A minibinder for the dengue virus type 1 helicase

The target is the helicase ATP-binding domain of the dengue virus type 1 genome polyprotein. The site is a mostly helical surface on which nonpolar side chains lie alongside polar and charged ones.

Target sequence: DEVFKKRNLTIMDLHPGSGKTRRYLPAIVREAIKRKLRTLILAPTRVVASEMAEALKGMPIRYQTTAVKSEHTGREIVDLMCHATFTMRLLSPVRVPNYNMIIMDEAHFTDPASIAARGYISTRVGMGEAAAIFMTATPPGSVEAFPQSNAVIQDEE

Starting binder sequence: MSKPKKLSKKEVKKSVKDLEKFIAKFLKELFESPSSEGISEEELEKKIYNVFFFYMKDTNGEYYIKLFEKLFKKFIKRIFN

The binder has 81 residues and meets the target mainly through its first and second helices. Every residue cited with a number of 84 or above belongs to the target, and all others belong to the binder. The structures and binding effects described, however plausible, are computed predictions and not measurements. Each mutant is compared with the parent, the best design so far, and its swaps are carried forward only if it improves on that parent.

The first mutant has arginine in place of Asp18, which lies against target Pro112 from the first helix, and methionine in place of Lys57, which grazes Thr123 and nearby residues from the second. The binder bearing these swaps is predicted to outperform the parent, and replaces it. Arg18 keeps Pro112 and adds a salt bridge to Asp111 and a hydrogen bond to the Thr110 backbone. Binder Tyr55 gains Ala116, while Met57 stays peripheral. A positive charge plausibly suits Asp111 better than a negative one, although neither swap is tested alone.

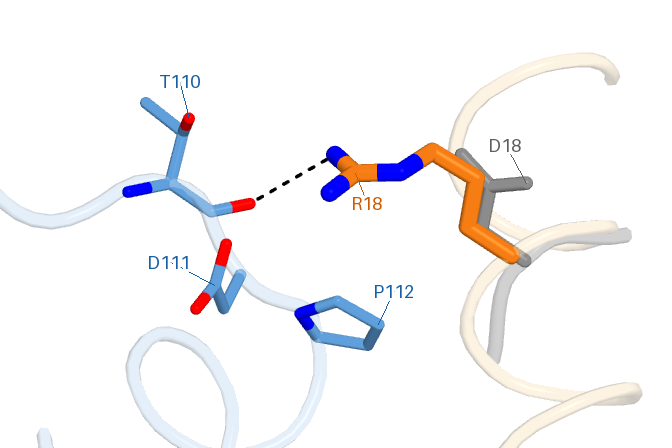
Arginine (orange) in place of binder Asp18 (gray), with target Thr110, Asp111 and Pro112 (blue). These views use one predicted model apiece and draw its polar contacts as dashes; the text follows the consensus of the predictions, so the two can differ.

Alanine in place of Pro4, a loop residue with no stable contact in this parent, comes with threonine in place of Met57, which brushes Thr123. All told, this mutant is expected to bind more weakly. Ala4 only skims Gly141, Thr57 has no lasting partner, and binder Lys47 loses its packing against Ser92. These small changes do not clearly explain the decline.

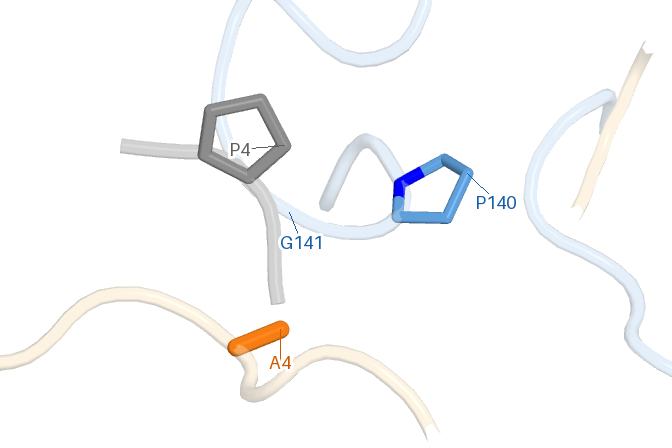
Alanine in place of Pro4 near target Pro140 and Gly141, with the parent laid onto the new pose.

The next mutant has tyrosine in place of Arg18, the partner of Asp111, and leucine in place of both Phe54 and Asp58. On the second helix, Phe54 covers Leu90, Ala116, Gly119, Tyr120 and Thr123, while Asp58 meets Ile115 and forms a salt bridge with Arg118. The predicted outcome is a large loss of affinity. No reliable bound arrangement emerges, perhaps because two salt bridges and a broad aromatic contact are removed together.

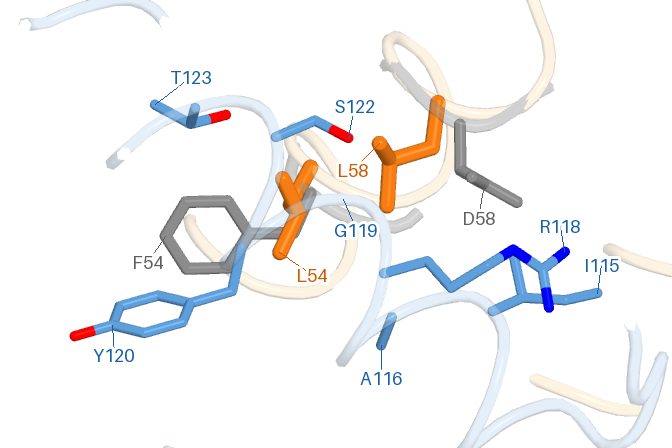
Leucines in place of Phe54 and Asp58, laid onto the parent's pose, with target residues including Ile115, Arg118 and Tyr120.

Methionine in place of Leu30 in the first helix and proline in place of Gly38 in a loop alter residues without steady contacts. They accompany leucine in place of Thr59, which grazes Ile115 from the second helix. Once these swaps are in the sequence, modelled affinity is higher, and all three are kept. Leu59 now rests against Ile115, Met30 just reaches Pro93, and Pro38 stays clear. The closer pairing of two nonpolar side chains at Ile115 may contribute.

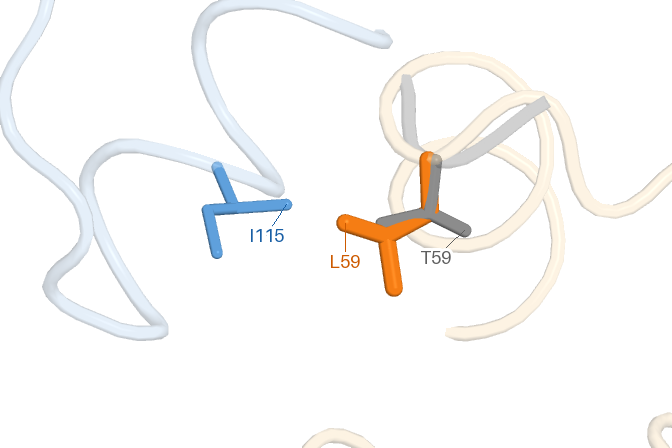
Leucine in place of Thr59, with target Ile115.

Serine in place of Lys3, a loop residue off the interface, joins glutamine in place of Arg18 and leucine in place of Phe22. Arg18 engages Thr110, Asp111 and Pro112, while Phe22, a turn further along, meets Thr87, Met88 and Ala113. The binder bearing these swaps is predicted to perform like the parent, which stays. Gln18 only brushes Pro112 and binder Leu19 loses it, but Leu22 contacts Pro112 and Ala113, and binder Phe26 gains Ala84 and Thr87. This repacking may offset the lost polar bonds.

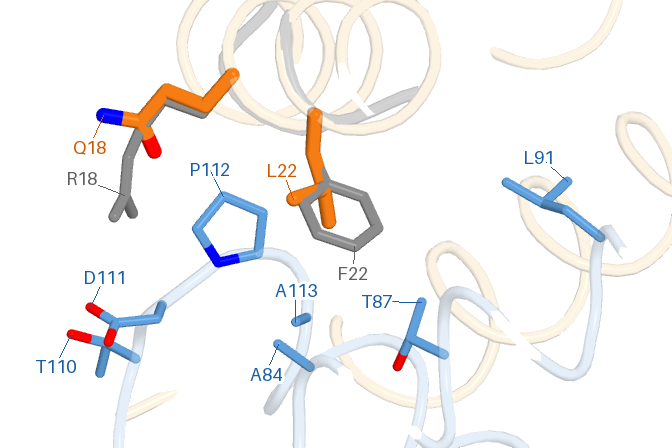
Leucine in place of Phe22 and glutamine in place of Arg18, with target residues including Thr87, Asp111, Pro112 and Ala113.

Tyrosine in place of both Arg18 and Asp58 changes the residues paired with target Asp111 and Arg118. All told, the mutant is computed to bind much more weakly. Tyr18 retains only Pro112, while Tyr58 lies against Ile115 and Arg118 and hydrogen bonds to the latter. The neutral rings probably cannot make up for losing both salt bridges at once.

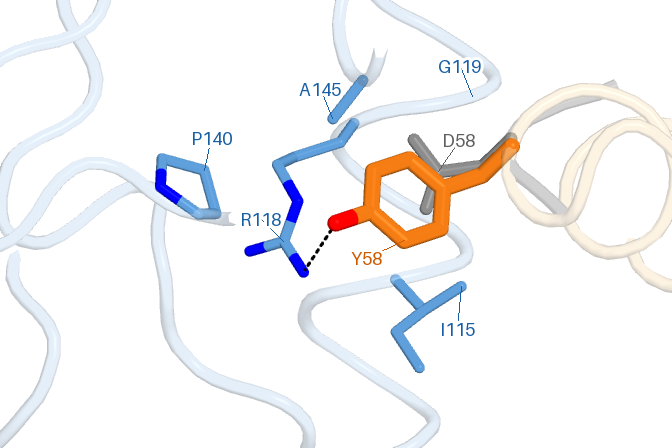
Tyrosine in place of Asp58, with target residues including Ile115 and Arg118.

The second helix next receives leucine in place of Lys47, phenylalanine in place of Ile48 and isoleucine in place of Phe54. Lys47 contacts Leu91 and hydrogen bonds to the Ser92 backbone, Ile48 skims Leu91, and Phe54 covers Leu90, Gly119, Tyr120 and Thr123. The prediction is a large loss of affinity. The binder cannot be placed with confidence, so the lost hydrogen bond donor, added bulk and missing ring at position 54 are all possible causes.

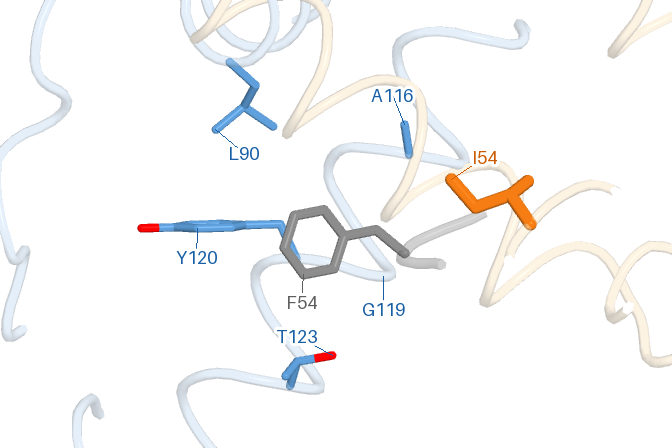
Isoleucine in place of Phe54, laid onto the parent's pose, with target Leu90, Ala116, Gly119, Tyr120 and Thr123.

Glycine in place of Met1 at the chain's start and isoleucine in place of Glu45 in the second helix change residues off the interface, while tyrosine in place of Phe54 alters the ring facing Leu90 and Tyr120. With these swaps present, predicted affinity is higher, and the mutant becomes the parent. Tyr54 touches the same residues as phenylalanine did, so the contacts do not explain the gain.

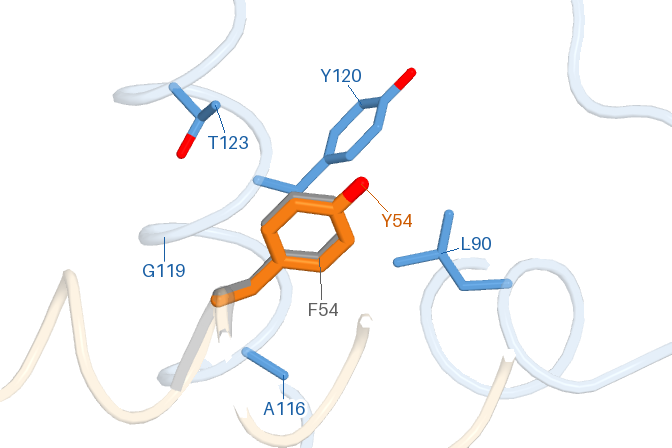
Tyrosine in place of Phe54, with target Leu90, Ala116, Gly119, Tyr120 and Thr123.

Another mutant has methionine in place of Pro4, proline in place of Ile23 and glutamine in place of Met57. Pro4 has no steady partner, Ile23 meets Leu91 from the first helix, and Met57 grazes Thr123. The binder bearing them is predicted to fall far short of the parent. Its position on the target is uncertain. Proline lacks the backbone amide hydrogen that a helix uses, so distortion around position 23 is a reasonable suspicion.

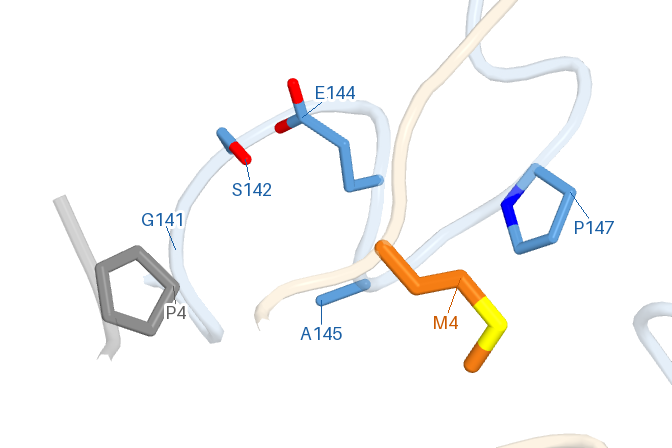
Methionine in place of Pro4, laid onto the parent's pose, with target residues including Gly141, Glu144 and Pro147.

Asparagine in place of Phe22, which now spans Thr87, Met88, Pro112 and Ala113, is paired with alanine in place of Ile48, at the edge of Leu91. Overall, this mutant is expected to bind much more weakly. No dependable complex results. Both swaps remove nonpolar bulk, which could undermine the interface or the binder's own fold.

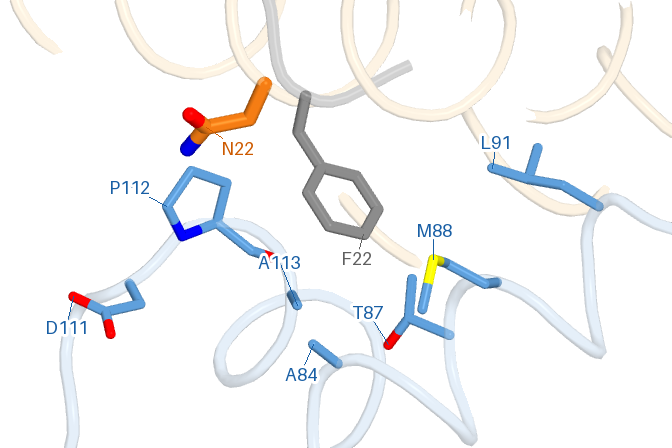
Asparagine in place of Phe22, laid onto the parent's pose, with target residues including Thr87, Met88, Pro112 and Ala113.

Histidine in place of Phe22, at that same patch, comes with valine in place of Leu44, which brushes Leu91 from the second helix, and tyrosine in place of Asp58, the partner of Arg118. The computed outcome is a large loss of affinity. The new contacts cannot be assigned reliably, but a more polar ring at position 22 and the missing charge at 58 may both count against it.

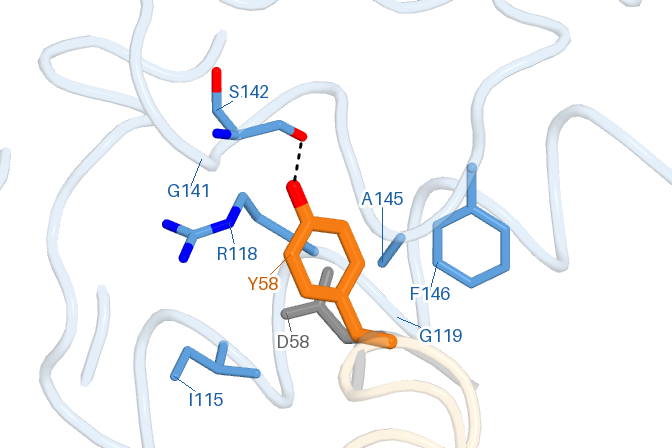
Tyrosine in place of Asp58, with target residues including Ile115, Arg118 and Gly119.

Glutamate in place of Lys3, tryptophan in place of Arg18 and phenylalanine in place of Tyr54 are tried together. Lys3 grazes Glu144, Arg18 bonds to Thr110 and Asp111, and Tyr54 covers the patch around Tyr120. Once these swaps are made, modelled affinity is lower. Glu3 has no steady contact, Trp18 keeps only Pro112, and Phe54 preserves the ring's contacts. The lost polar bonds may matter here, as might the missing hydroxyl or repulsion from Glu144.

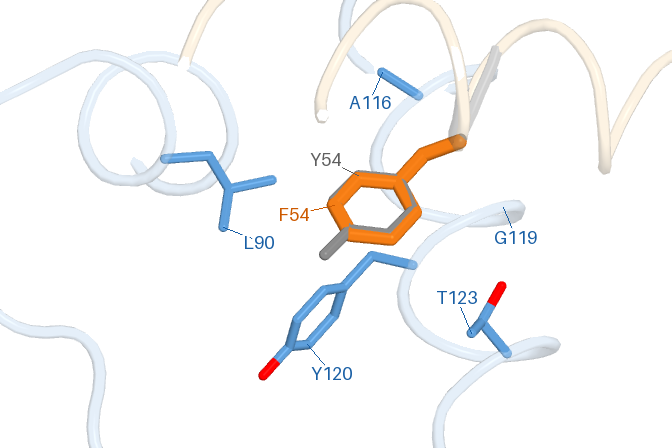
Phenylalanine in place of Tyr54, with target Leu90, Ala116, Gly119, Tyr120 and Thr123.

Valine in place of Ser15 and leucine in place of Phe26, both in the first helix, accompany methionine in place of Leu59. Ser15 skims Ile115, Leu59 rests on it, and Phe26 covers Met88, Leu91 and Ser92. This binder is predicted to underperform the parent by a wide margin. Val15 and Met59 lose Ile115, Leu26 loses Ser92, and binder Leu19 and Phe22 lose Pro112 and Met88, respectively. Looser packing across the interface is the likely cost.

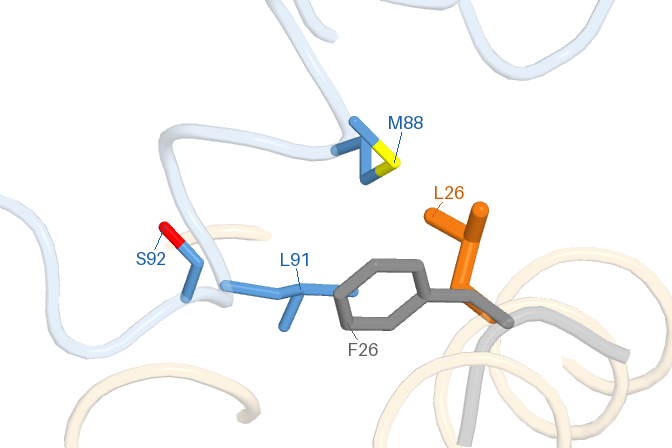
Leucine in place of Phe26, with target Met88, Leu91 and Ser92.

The next swaps are lysine in place of Phe22, tyrosine in place of Phe53 and glutamate in place of Asp58. Phe22 spans the patch from Thr87 to Ala113, Phe53 brushes Thr123 from the second helix, and Asp58 pairs with Arg118. All told, the mutant is expected to bind far more weakly. Lys22 keeps only Met88 and Tyr53 has no stable contact, whereas Glu58 preserves the salt bridge and adds Gly119. Binder Val51 and Tyr54 gain Leu90 and Ala116, respectively, but Arg18 loses its Thr110 bond and Leu59 loses Ile115. A charge in the largely nonpolar setting of position 22 is a plausible liability.

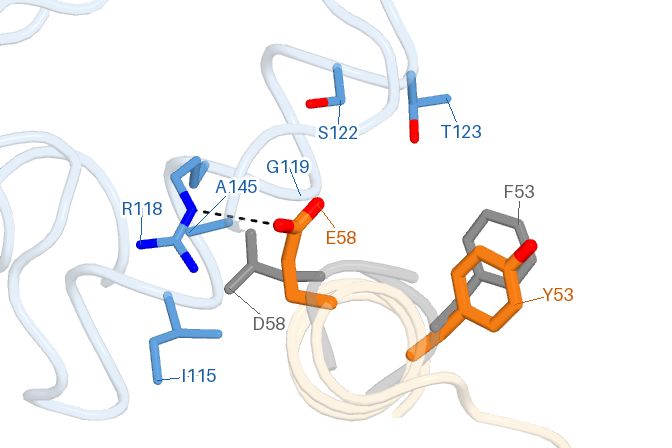
Glutamate in place of Asp58 and tyrosine in place of Phe53, with target residues including Ile115, Arg118 and Thr123.

In the loops, glycine in place of both Lys3 and Asn60 joins methionine in place of Glu62. Of the old residues only Lys3 reaches the target, lightly, at Glu144. The predicted outcome is a gain of affinity, and the swaps pass into the parent. Gly3 still grazes Glu144 and the other two remain off the interface, leaving the gain unexplained by contacts.

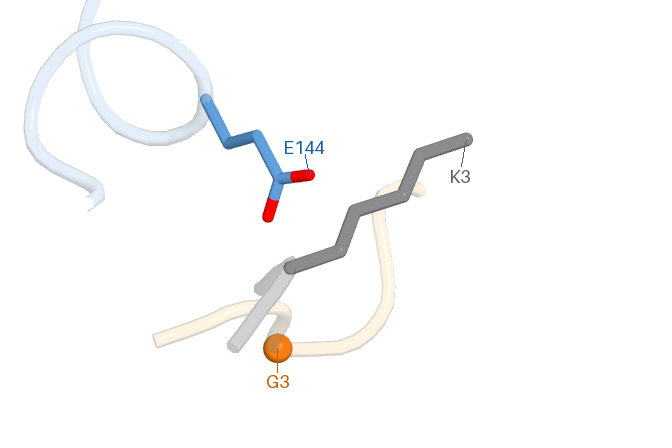
Glycine in place of Lys3, with target Glu144.

Alanine in place of Leu44, which skims Leu91, is combined with lysine in place of Leu59, which lies against Ile115. Once both are in the sequence, expected affinity is lower. Ala44 no longer reaches the target, while Lys59 still meets Ile115. Each swap reduces nonpolar character beside a nonpolar target residue, which may account for the decline.

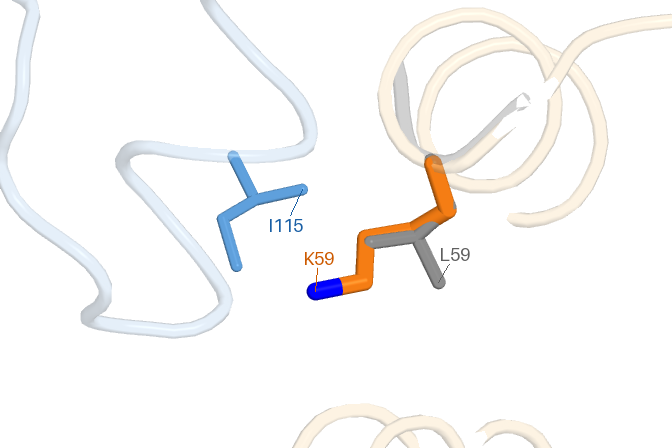
Lysine in place of Leu59, with target Ile115.

Lysine in place of Ser2, a loop residue without a partner, comes with methionine in place of Arg18, which bonds to Thr110 and Asp111, and tyrosine in place of Val51, which meets Leu91 from the second helix. The binder bearing these swaps is predicted to do far worse than the parent. Lys2 stays clear and Met18 keeps only Pro112. Tyr51 hydrogen bonds to Thr87 and touches Leu90, Leu91 and Ala116, but binder Phe22 loses Thr87 and Leu19 loses Pro112. The larger ring may win its contacts by displacing its neighbors.

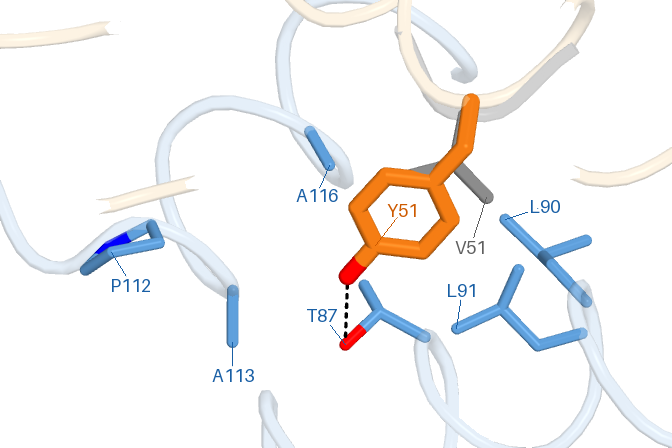
Tyrosine in place of Val51, with target residues including Thr87, Leu90, Leu91 and Ala116.

Glutamate in place of Gly1, which has no steady contact, accompanies tyrosine in place of Phe22 and alanine in place of Tyr54, the rings facing the Met88 and Tyr120 patches. Taken together, the swaps give much weaker predicted binding. Glu1 remains off the interface. Tyr22 hydrogen bonds to the Ala84 and Met88 backbones but gives up packing against Met88 and Pro112, and binder Leu19 also loses Pro112. Ala54 keeps only Gly119 and Tyr120. The new hydrogen bonds apparently do not repay the lost packing.

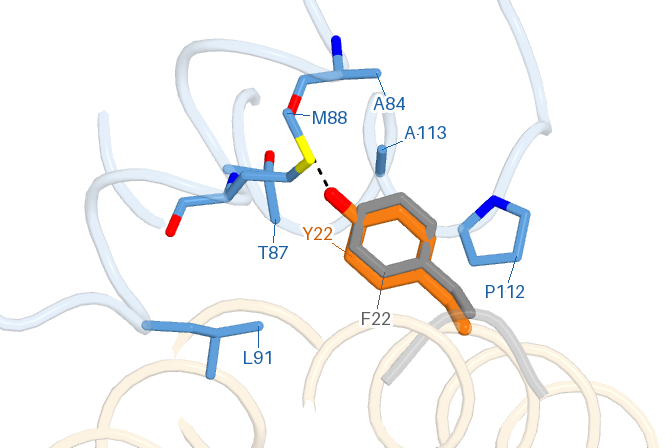
Tyrosine in place of Phe22, with target residues including Ala84, Thr87, Met88 and Ala113.

The best design overall is the parent that acquired Gly3, Gly60 and Met62, having inherited Gly1, Arg18, Met30, Pro38, Ile45, Tyr54, Met57 and Leu59. It is predicted to be a far better binder than the starting design, and its interface is modelled with confidence.

Final binder sequence: GSGPKKLSKKEVKKSVKRLEKFIAKFLKEMFESPSSEPISEEELIKKIYNVFFYYMMDLGGMYYIKLFEKLFKKFIKRIFN

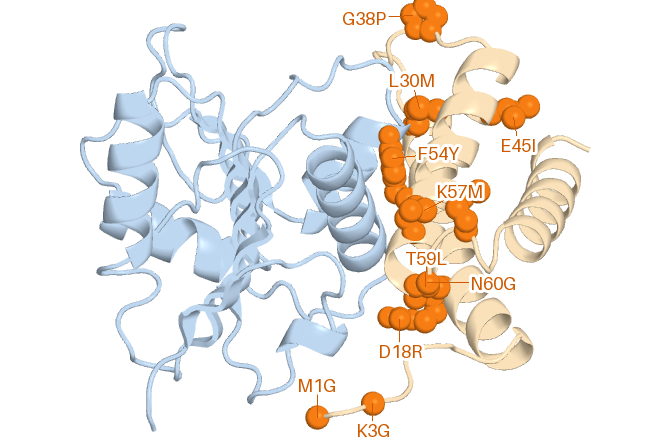
The final complex, with the target pale blue, the binder pale orange and side chains that differ from the start as orange spheres.

The predictions favor a nonpolar face built from two helices. Binder Phe22 and Phe26 cover the region around target Met88, Ile23 and Val51 meet Leu91, Leu19 and Tyr55 meet Pro112, and Leu59 rests against Ile115. Position 54 appears to need an aromatic ring across Leu90, Gly119, Tyr120 and Thr123, with tyrosine in the best design. Around this face, the favored polar partners are Asp58 for Arg118, Lys47 for the Ser92 backbone and Arg18 for Asp111 and Thr110, although glutamine at 18 is tolerated in a mutant that also has leucine at 22.

Because the swaps come in groups, the cautions are inferences. The predictions disfavor polar or charged residues at 22, smaller side chains at 26 and 54, proline at 23, a bulky ring at 51, a neutral residue at 58, and lysine or methionine at 59. They favor keeping the existing packing intact over adding hydrogen bonds at its expense.